The target is dethiobiotin synthase from Enterobacterales.

Target sequence: MLTRVFVTGTDTAVGKTVVSRALLQALSQNGRTAVGYKPVATESKETPDGLRNQDALILQASSSIEVDYQEVNPYPLAGDVIHACSDTLINYNKMTEGLQLLSTKADTVVVEGCGGWKVMMNDQRFYSDWVIQEQLPVIWWSELN

Starting binder sequence: MEDNRIFFLQRRITNGKSEYFLEYYDKDGNYWRISSDSLSIAITALAEMKFEDDEEREEEEEQ

In silico complex, binder last:
């Protein structure tokens, strides 16, 4: 049974969220609880409730159990490049803790990436380093015209 | 072995129509390729997948 999976692909945002939402829906239709997790998100916008990322909102709404926004997206960043947002310290342990918490709430956690596979984090580490550390299975999305 | 699982999901657009390909290696190293004109069908194959030995062996033996 697929309990955790990481969705990645090209460095554009188009496609990853479509795949993630489709997977959340398919898991629910198969009688499994599923939640989306976007631990780091760029291009977040100011709202009355704080910074919100559109892809994370879609994942939250597509989850088959009720989850708080901060559980879906602990690091909403306003900028368009993760390492350029040096005022926010991204902690891999906090990302792992968030993943573990959601894993206690649902049968499957669908983790959506940010940017491409080797997008740089604040400390010159790649997002992929965390995915490998957590031993997540990977859905690699691509599009060919 | 469990941390090496990569599922390639590709959308190929031909004449404005989409076809979706799901490709992966199972835990025994056998290659699988599934195609559909529906993303939800390809994704459902992932959602239904068992990570225990019996389900994957049955698919291989049907070949």
């Amino acid at each position: 049974m697929l309990t955790r999976v990481f969705v990645t692909g090209t460095d554009t945002a188009v496609g990853k969220t479509v795949v993630s939402r489709a997977l959340l829906q398919a898991l629910s239709q198969n009688g499994r609880t599923a939640v989306g997790y976007k631990p780091v998100a760029t291009e977040s916008k100011e709202t009355p409730d704080g910074l919100r990322n559109q892809d994370a909102l879609i994942l939250q709404a597509s989850s088959s159990i009720e989850v708080d926004y901060q559980e879906v997206n602990p690091y909403p960043l306003a900028g368009d490049v993760i390492h350029a947002c040096s005022d926010t310290l991204i902690n891999y342990n906090k990302m792992t803790e968030g993943l573990q918490l959601l894993s206690t709430k649902a049968d499957t956690v669908v983790v959506e990436g940010c940017g491409g596979w080797k997008v740089m984090m604040n400390d010159q580490r790649f997002y992929s380093d965390w995915v490998i550390q957590e031993q997540l299975p990977v859905i690699w999305w691509s599009e060919l015209n | 072995m469990e941390d090496n699982r990569i599922f390639f999901l590709q959308r190929r657009i031909t004449n404005g129509k989409s076809e979706y390909f799901l490709e992966y290696y199972d835990k025994d190293g056998n290659y699988w390729r599934i195609s559909s004109d529906s993303l939800s069908i390809a994704i459902t194959a992932l959602a239904e997948m068992k990570f225990e030995d019996d389900e994957e062996r049955e698919e291989e033996e049907e070949q």

Every structure and every verdict on binding here comes from computation rather than measurement.

Q: With the starting binder as our baseline, is Asp3Lys predicted to enhance binding to the target?

A: No, predicted binding is about the same. Asp3, in the binder's opening loop, only grazes target Gln135 and Leu136, and lysine finds no lasting partner. Binder Arg5 gains a contact with target Pro137, but reversing a charge at this fringe seems to matter little. The baseline stays.

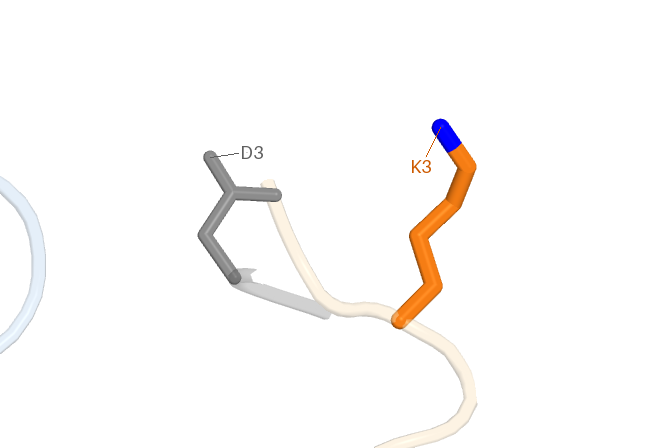
Asp3Lys, with the old binder laid onto the new pose and no target residue near enough to draw; close-ups show old side chains in gray, new ones in orange and target residues in blue. Throughout, dashed lines are the polar contacts of just the one model drawn; the text goes by what most predictions agree on, which may be fewer bonds.

Q: Is Leu9Ile + Gln10Val + Arg11Gln + Leu39Ala favourable or unfavourable for predicted binding?

A: Strongly unfavourable. In the baseline's first strand, Leu9 rests on target Val19, Ile139 and Trp141, Gln10 brushes Ser142 and Leu144, and Arg11 forms a salt bridge with Glu143. Binder Leu39, in the helix, touches target Ala22. The variant cannot be placed reliably, so its contacts are unknown. Reshaping a hydrophobic anchor while removing a charge pair may be too much, but no single edit can be blamed.

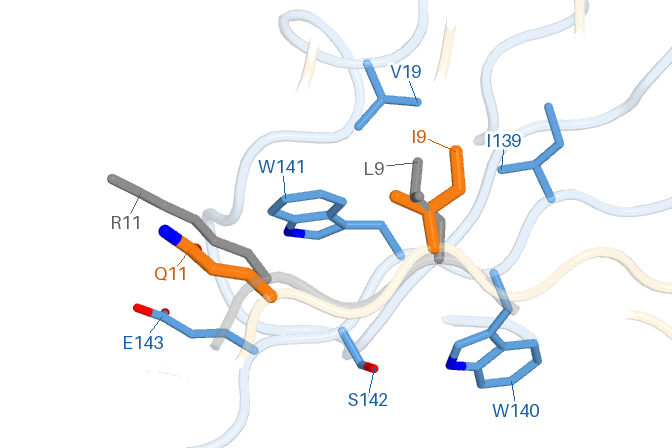
Leu9Ile and Arg11Gln, with target Val19 and Ile139 through Glu143.

Q: How is modelled binding affected by Arg11Lys?

A: It isn't, really, and the edit is not kept. Like arginine, lysine lies against target Trp141 and Glu143 and makes backbone hydrogen bonds to Ser142 and Leu144. The salt bridge disappears, as does binder Leu39's contact with target Ala22, which suggests that neither is essential.

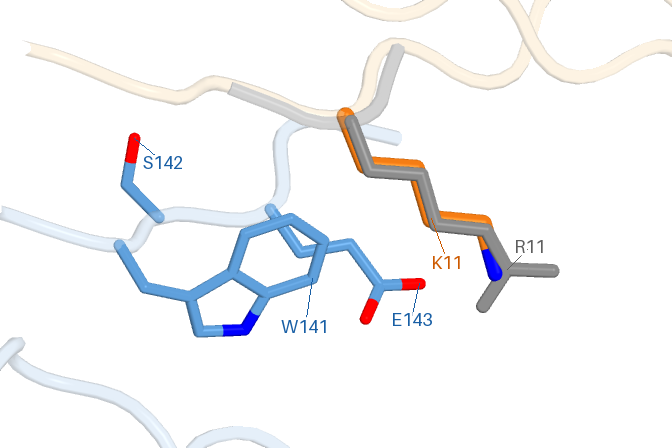
Arg11Lys beside target Trp141, Ser142 and Glu143.

Q: Is Arg11Asn + Arg12Phe + Leu39Ile + Glu48Gln expected to enhance or reduce affinity?

A: It is expected to reduce it. On the binder's strand, Asn11 replaces the salt bridge to target Glu143 with a hydrogen bond, Phe12 meets target Leu144 as arginine did, and Ile13 loses touch with Glu143. On its helix, residue 39 trades target Ala22 for Trp141, while residue 48 still only skims Asn30. A looser hold around Glu143 might contribute, though this step does not separate the edits.

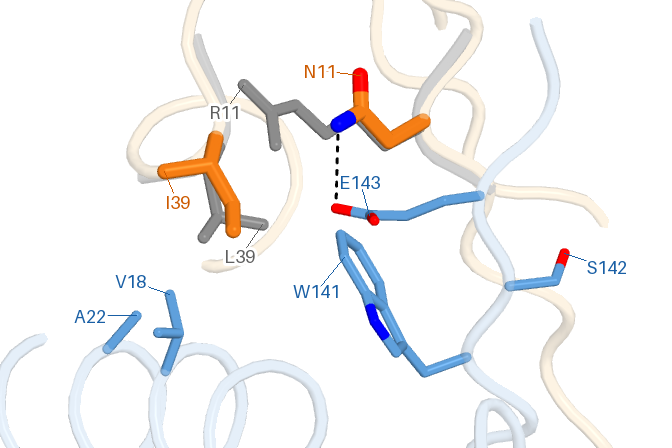
Arg11Asn and Leu39Ile, with target Ala22, Trp141 and Glu143.

Q: After Ala47Val, does predicted binding go down?

A: No, it stays level. Ala47, in the binder's helix, sits against target Ala26 and Leu27 and hydrogen-bonds through its backbone to Arg32. The bulkier valine touches Leu27 and Asn30 instead. Nearby, binder Lys50 reaches target Leu2, and binder Phe51 reaches Asn30 and Arg32. Gains and losses apparently balance, and the baseline keeps alanine.

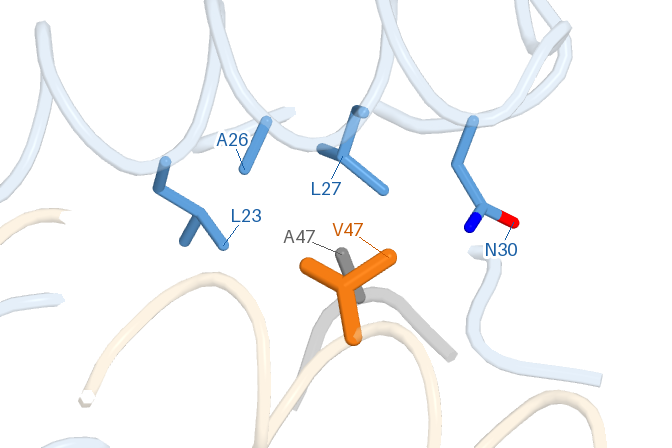
Ala47Val facing target Leu23, Ala26, Leu27 and Asn30.

Q: Is computed binding enhanced by Glu2Asp + Arg5Trp + Leu46Val + Lys50Ser?

A: No, it is essentially unaltered, so the baseline stands. In the binder's loop, residue 2 remains free of the target, and Trp5 retains just the backbone bond to target Val138. In its helix, Val46 keeps target Ile139 and adds Leu23, and Ser50 hydrogen-bonds to Arg32 where lysine hardly reached Met1. Binder Phe51, meanwhile, lets go of target Leu2. New contacts need not add up to a gain.

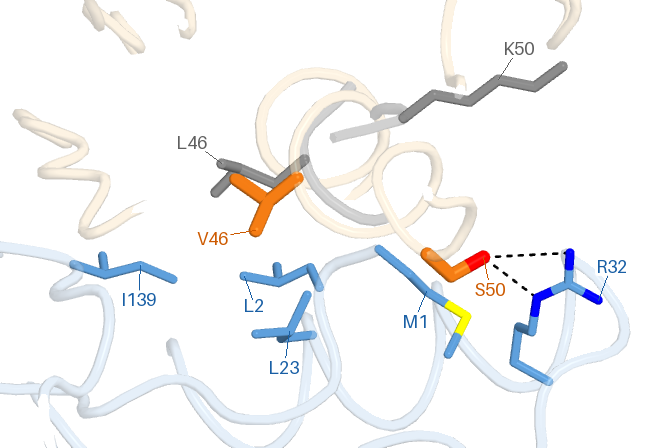
Leu46Val and Lys50Ser, with target Met1, Leu2, Leu23, Arg32 and Ile139.

Q: Does Asn4Leu enhance predicted binding?

A: Yes, it does, and this variant becomes the baseline. Asn4, in the binder's opening loop, has no stable contact, whereas leucine nestles against target Trp117, Ile132 and Gln135. The likely reason is that a nonpolar side chain covers a largely hydrophobic patch that a polar amide suits poorly. Elsewhere, binder Arg5 picks up target Pro137, and binder Leu39 eases away from target Ala22.

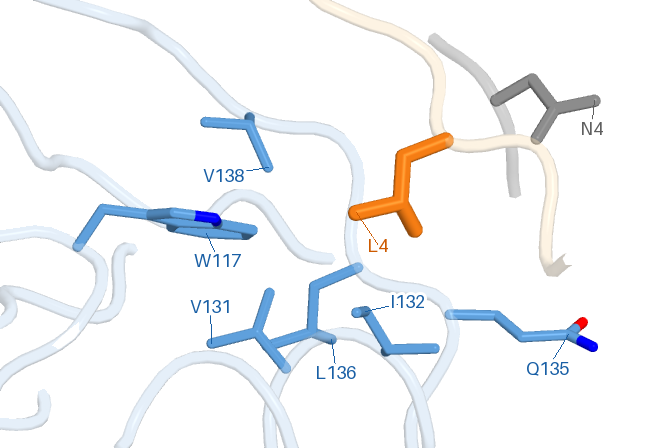
Asn4Leu among target Trp117, Ile132, Gln135 and their neighbours.

Q: Would you call Gln10Trp favourable or unfavourable for modelled binding?

A: Unfavourable. In the new baseline, Gln10 on the binder's strand leans on target Leu144. Tryptophan keeps that contact and adds Ser142, so the contacts alone do not explain the decline. Perhaps the large ring is awkward to fit beside the paired strands.

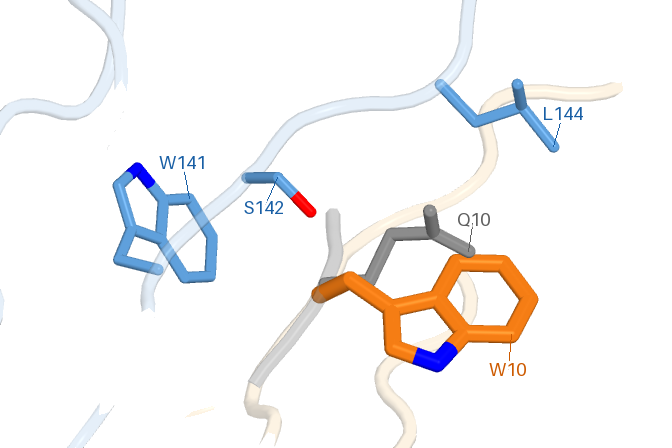
Gln10Trp beside target Trp141, Ser142 and Leu144.

Q: How is predicted binding affected by Gln10Ser?

A: Hardly at all, and glutamine stays. Serine still touches target Leu144, which gains a contact with binder Phe21 and loses its backbone bond to binder Ile13. Together with the previous step, this suggests that position 10 accepts a small polar side chain more readily than a bulky aromatic one.

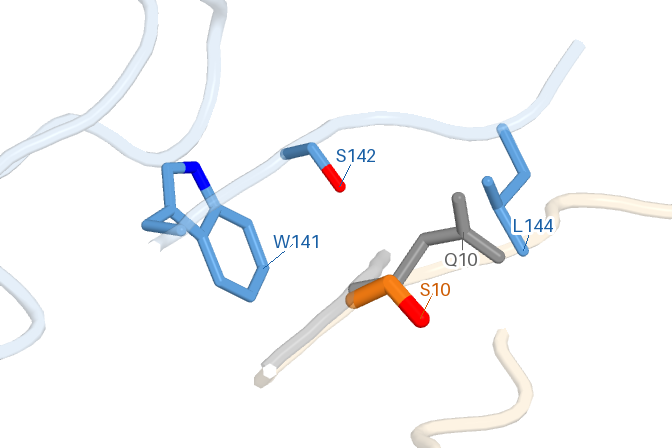
Gln10Ser beside target Trp141, Ser142 and Leu144.

Q: Should we expect Leu4Val + Gln10Tyr + Leu39Tyr + Asp53Ile to enhance or reduce affinity?

A: We should expect a large reduction. Binder Val4 retains target Ile132 and Gln135 but exchanges Trp117 for Val138. The other edits add contacts: Tyr10 with target Ser142, Tyr39 with Ala22, and Ile53, at a previously idle loop position, with Pro137. The backbone of binder Asp3 also bonds to Gln135. Losing Trp117 and putting another ring at position 10 are plausible costs given the earlier steps, but neither is isolated here.

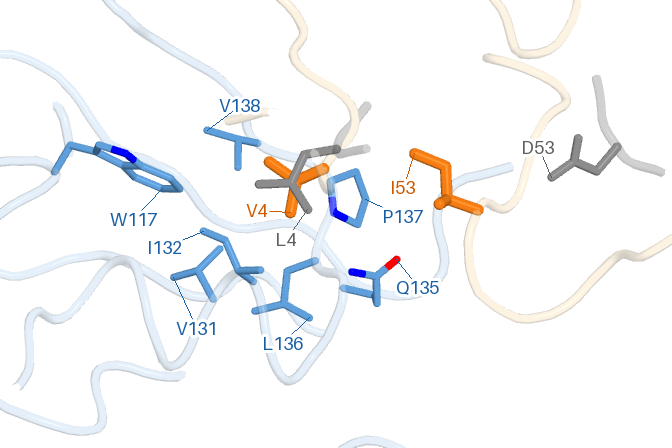
Leu4Val and Asp53Ile, with target Trp117, Ile132, Gln135, Pro137 and Val138.

Q: Does computed binding fall after Phe51Ala?

A: No, it holds level, and the baseline is unchanged. Phe51, at the end of the binder's helix, touches target Met1 and Leu2 in the starting design, but has no persistent contact in this baseline. Alanine has none either, so there seems little to lose. Binder Lys50 gains a backbone bond to target Met1, while binder Gln10 slips off target Leu144.

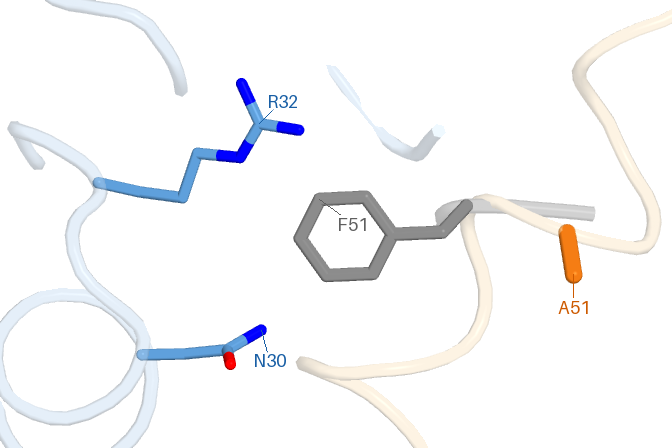
Phe51Ala near target Asn30 and Arg32.

Q: Is predicted binding enhanced by Glu2Arg?

A: No, it is essentially the same, and glutamate remains. Binder Glu2 lies against target Ile132 in this baseline, while arginine merely brushes Gln135. As at position 3, the tip of the binder appears indifferent to the sign of its charge.

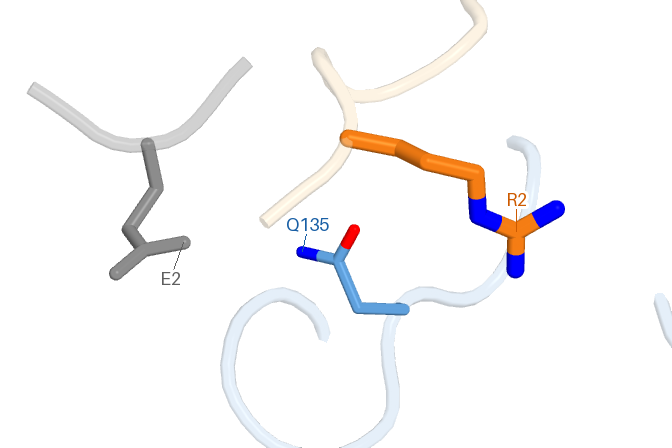
Glu2Arg near target Gln135, with the old binder laid onto the new pose.

Q: Does Arg5Leu + Leu39Phe + Lys50Ile + Glu62Ala enhance modelled binding?

A: No, it is about unchanged, and the baseline stays. Binder Phe39 settles onto target Val18, Val19 and Ala22, a surface leucine scarcely reached. Ile50 exchanges a glancing touch on target Met1 for Leu2 and Ile139, and binder Phe51 now meets target Thr3, Val5 and Leu27. Against that, binder Leu5 keeps its backbone bond but loses target Pro137, binder Leu9 loses Ile139, and binder Ala47 loses Ala26. Binder residue 62 stays out of contact. The new hydrophobic packing may simply offset those losses.

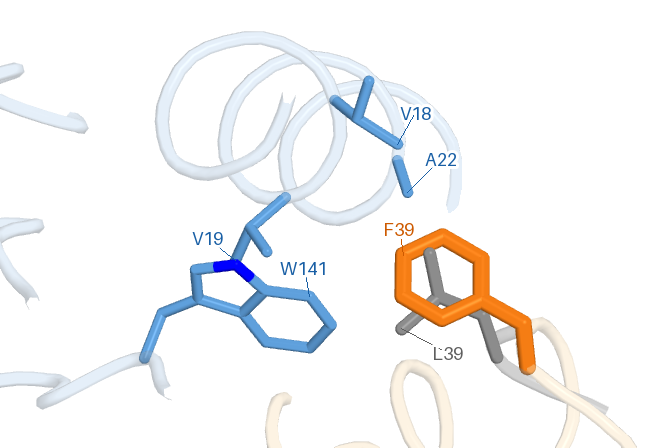
Leu39Phe with target Val18, Val19, Ala22 and Trp141.

Q: Is Leu4Trp + Arg5Leu + Arg12Asp + Ile43Asp predicted to be favourable or unfavourable for binding?

A: Very unfavourable, and no trustworthy pose emerges. In the baseline, binder Leu4 covers the patch at target Trp117, Arg5 touches target Pro137, Arg12 grazes Leu144, and Ile43 holds the helix against Ala22 and Leu23. Burying an aspartate on those last two nonpolar residues should be costly, and tryptophan might crowd position 4, but both explanations are inferences.

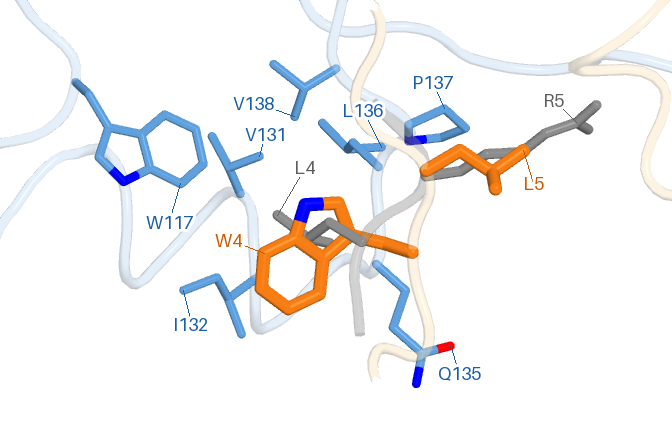
Leu4Trp and Arg5Leu, with target Trp117, Ile132, Gln135, Pro137 and Val138.

Q: How is computed binding affected by Leu4Phe + Arg5Lys + Leu9Pro + Ala47Val?

A: Negatively, by a wide margin, and the new pose is too uncertain to read. Proline is the natural suspect. Binder Leu9 makes backbone hydrogen bonds with target Trp140 and Ser142, whereas proline lacks an amide hydrogen and tends to disrupt strands. Ala47Val alone looks neutral on the earlier baseline, but the loop edits beside target Trp117 and Pro137 could share the blame.

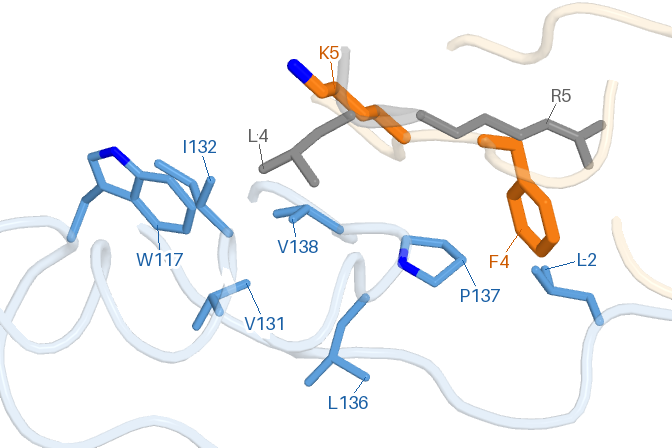
Leu4Phe and Arg5Lys laid onto the earlier design's pose, with target Leu2, Trp117, Ile132, Pro137 and Val138.

Q: Is Phe7Leu expected to be affinity-enhancing or affinity-reducing?

A: It is expected to be reducing. This binder strand position keeps its backbone bonds to target Val138 and Trp140, but leucine loses the ring's contact with Ile139. Binder Leu4 also loses target Ile132, although binder Ile13 gains Asn145. Backbone pairing seems to be only part of the job here, with the aromatic ring supplying useful reach.

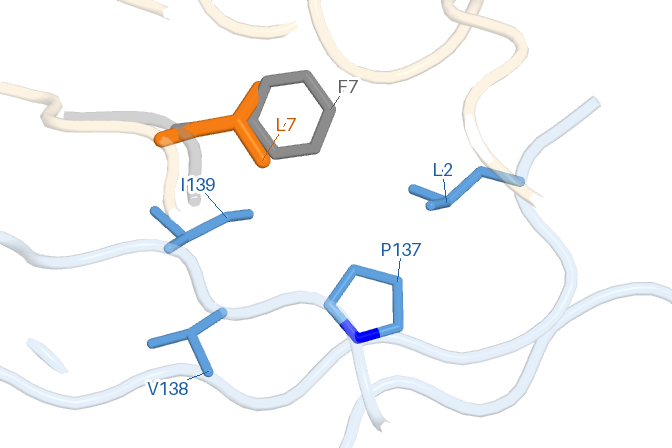
Phe7Leu with target Leu2, Pro137, Val138 and Ile139.

Q: After Gln10Leu + Ile13Asn + Tyr20Phe + Ala47Val, does predicted binding go down?

A: Yes, steeply, and the pose moves. Binder Leu10 takes over Arg11's place against target Trp141 and Glu143, along with the backbone bonds to Ser142 and Leu144, as though the strand has slid by one residue. Binder residue 13 loses its bond to Leu144, binder Leu4 leaves target Trp117 and Ile132, and Arg5 leaves Pro137. Phe20, on the binder's second strand, still meets Trp141, and Val47 adds target Asn30. Such gains along the helix apparently cannot repay the slip, whose cause is not isolated.

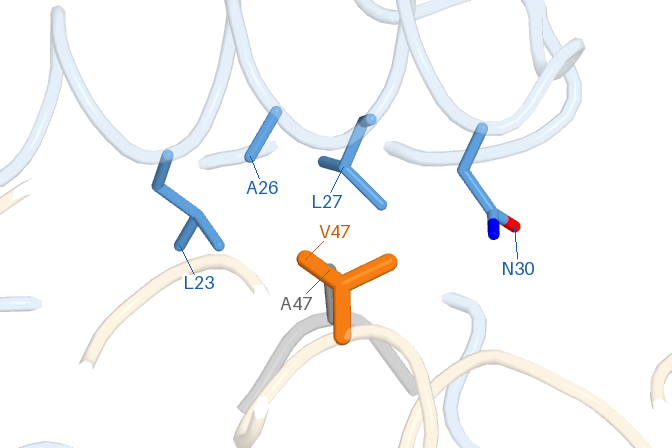
Ala47Val with target Leu23, Ala26, Leu27 and Asn30.

Q: Is modelled binding enhanced by Arg5Leu + Phe8Tyr + Lys50Ile + Phe51Leu?

A: Yes, it is enhanced, and all four edits join the baseline. Where binder Lys50 only skims target Met1, Ile50 fits among target Leu2, Val5, Leu23 and Leu27 and makes a backbone bond to Leu2. Binder Leu51, replacing a disengaged ring, meets target Met1, Leu27, Asn30 and Arg32. Binder Leu5 adds target Leu2, and Tyr8 lies on Trp140 as phenylalanine did. Binder Ile6, Arg11 and Leu46 gain target Val138, Val14 and Leu23 respectively, while binder Leu9 loses Ile139.

A hydrophobic cluster around the helix end is a plausible explanation. Yet Arg5Leu and Lys50Ile also appear together in a neutral step, so the credit belongs to the combination.

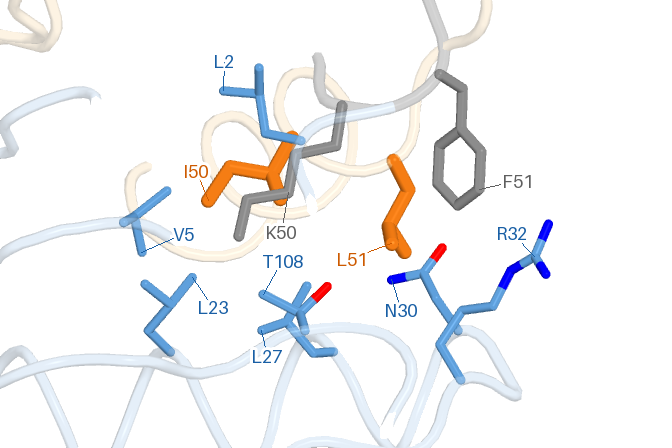
Lys50Ile and Phe51Leu among target Leu2, Val5, Leu23, Leu27, Asn30 and Arg32.

The best design overall carries Asn4Leu + Arg5Leu + Phe8Tyr + Lys50Ile + Phe51Leu. It is predicted to bind far better than the start, with a confidently modelled interface.

Final binder sequence: MEDLLIFYLQRRITNGKSEYFLEYYDKDGNYWRISSDSLSIAITALAEMILEDDEEREEEEEQ

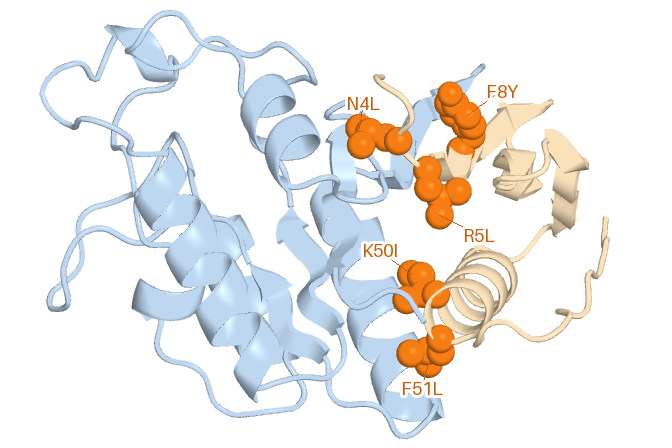
The whole final complex, with the target in pale blue, the binder in pale orange and side chains that differ from the start as orange spheres.

For this target, the predictions favour a binder that pairs its backbone with the target strand from Val138 to Leu144, through binder positions 5, 7, 9, 11 and 13. Along that stretch they prefer phenylalanine to leucine at 7, against target Ile139. The best design also retains leucine at 9 against target Val19 and Trp141, aromatic rings at 8 and 20 against Trp140 and Trp141, and a long basic side chain at 11 beside Glu143, where lysine does about as well as arginine.

Around this pairing, the predictions favour well-fitted nonpolar side chains. Leucine at binder position 4, on target Trp117 and Ile132, is the only gain traced to a single edit. Binder Ile43, Leu46 and Ala47 cover target Ala22, Leu23, Ala26 and Leu27, and Ile50 and Leu51, in combination with Leu5, extend that surface to the target's first residues. Charge at binder positions 2 and 3 matters little. The predictions argue against a bulky aromatic at 10 and, on the weaker evidence of combined edits, against proline in the pairing strand, a charge at 43, and changes that slide the strand out of register or pull position 4 away from target Trp117.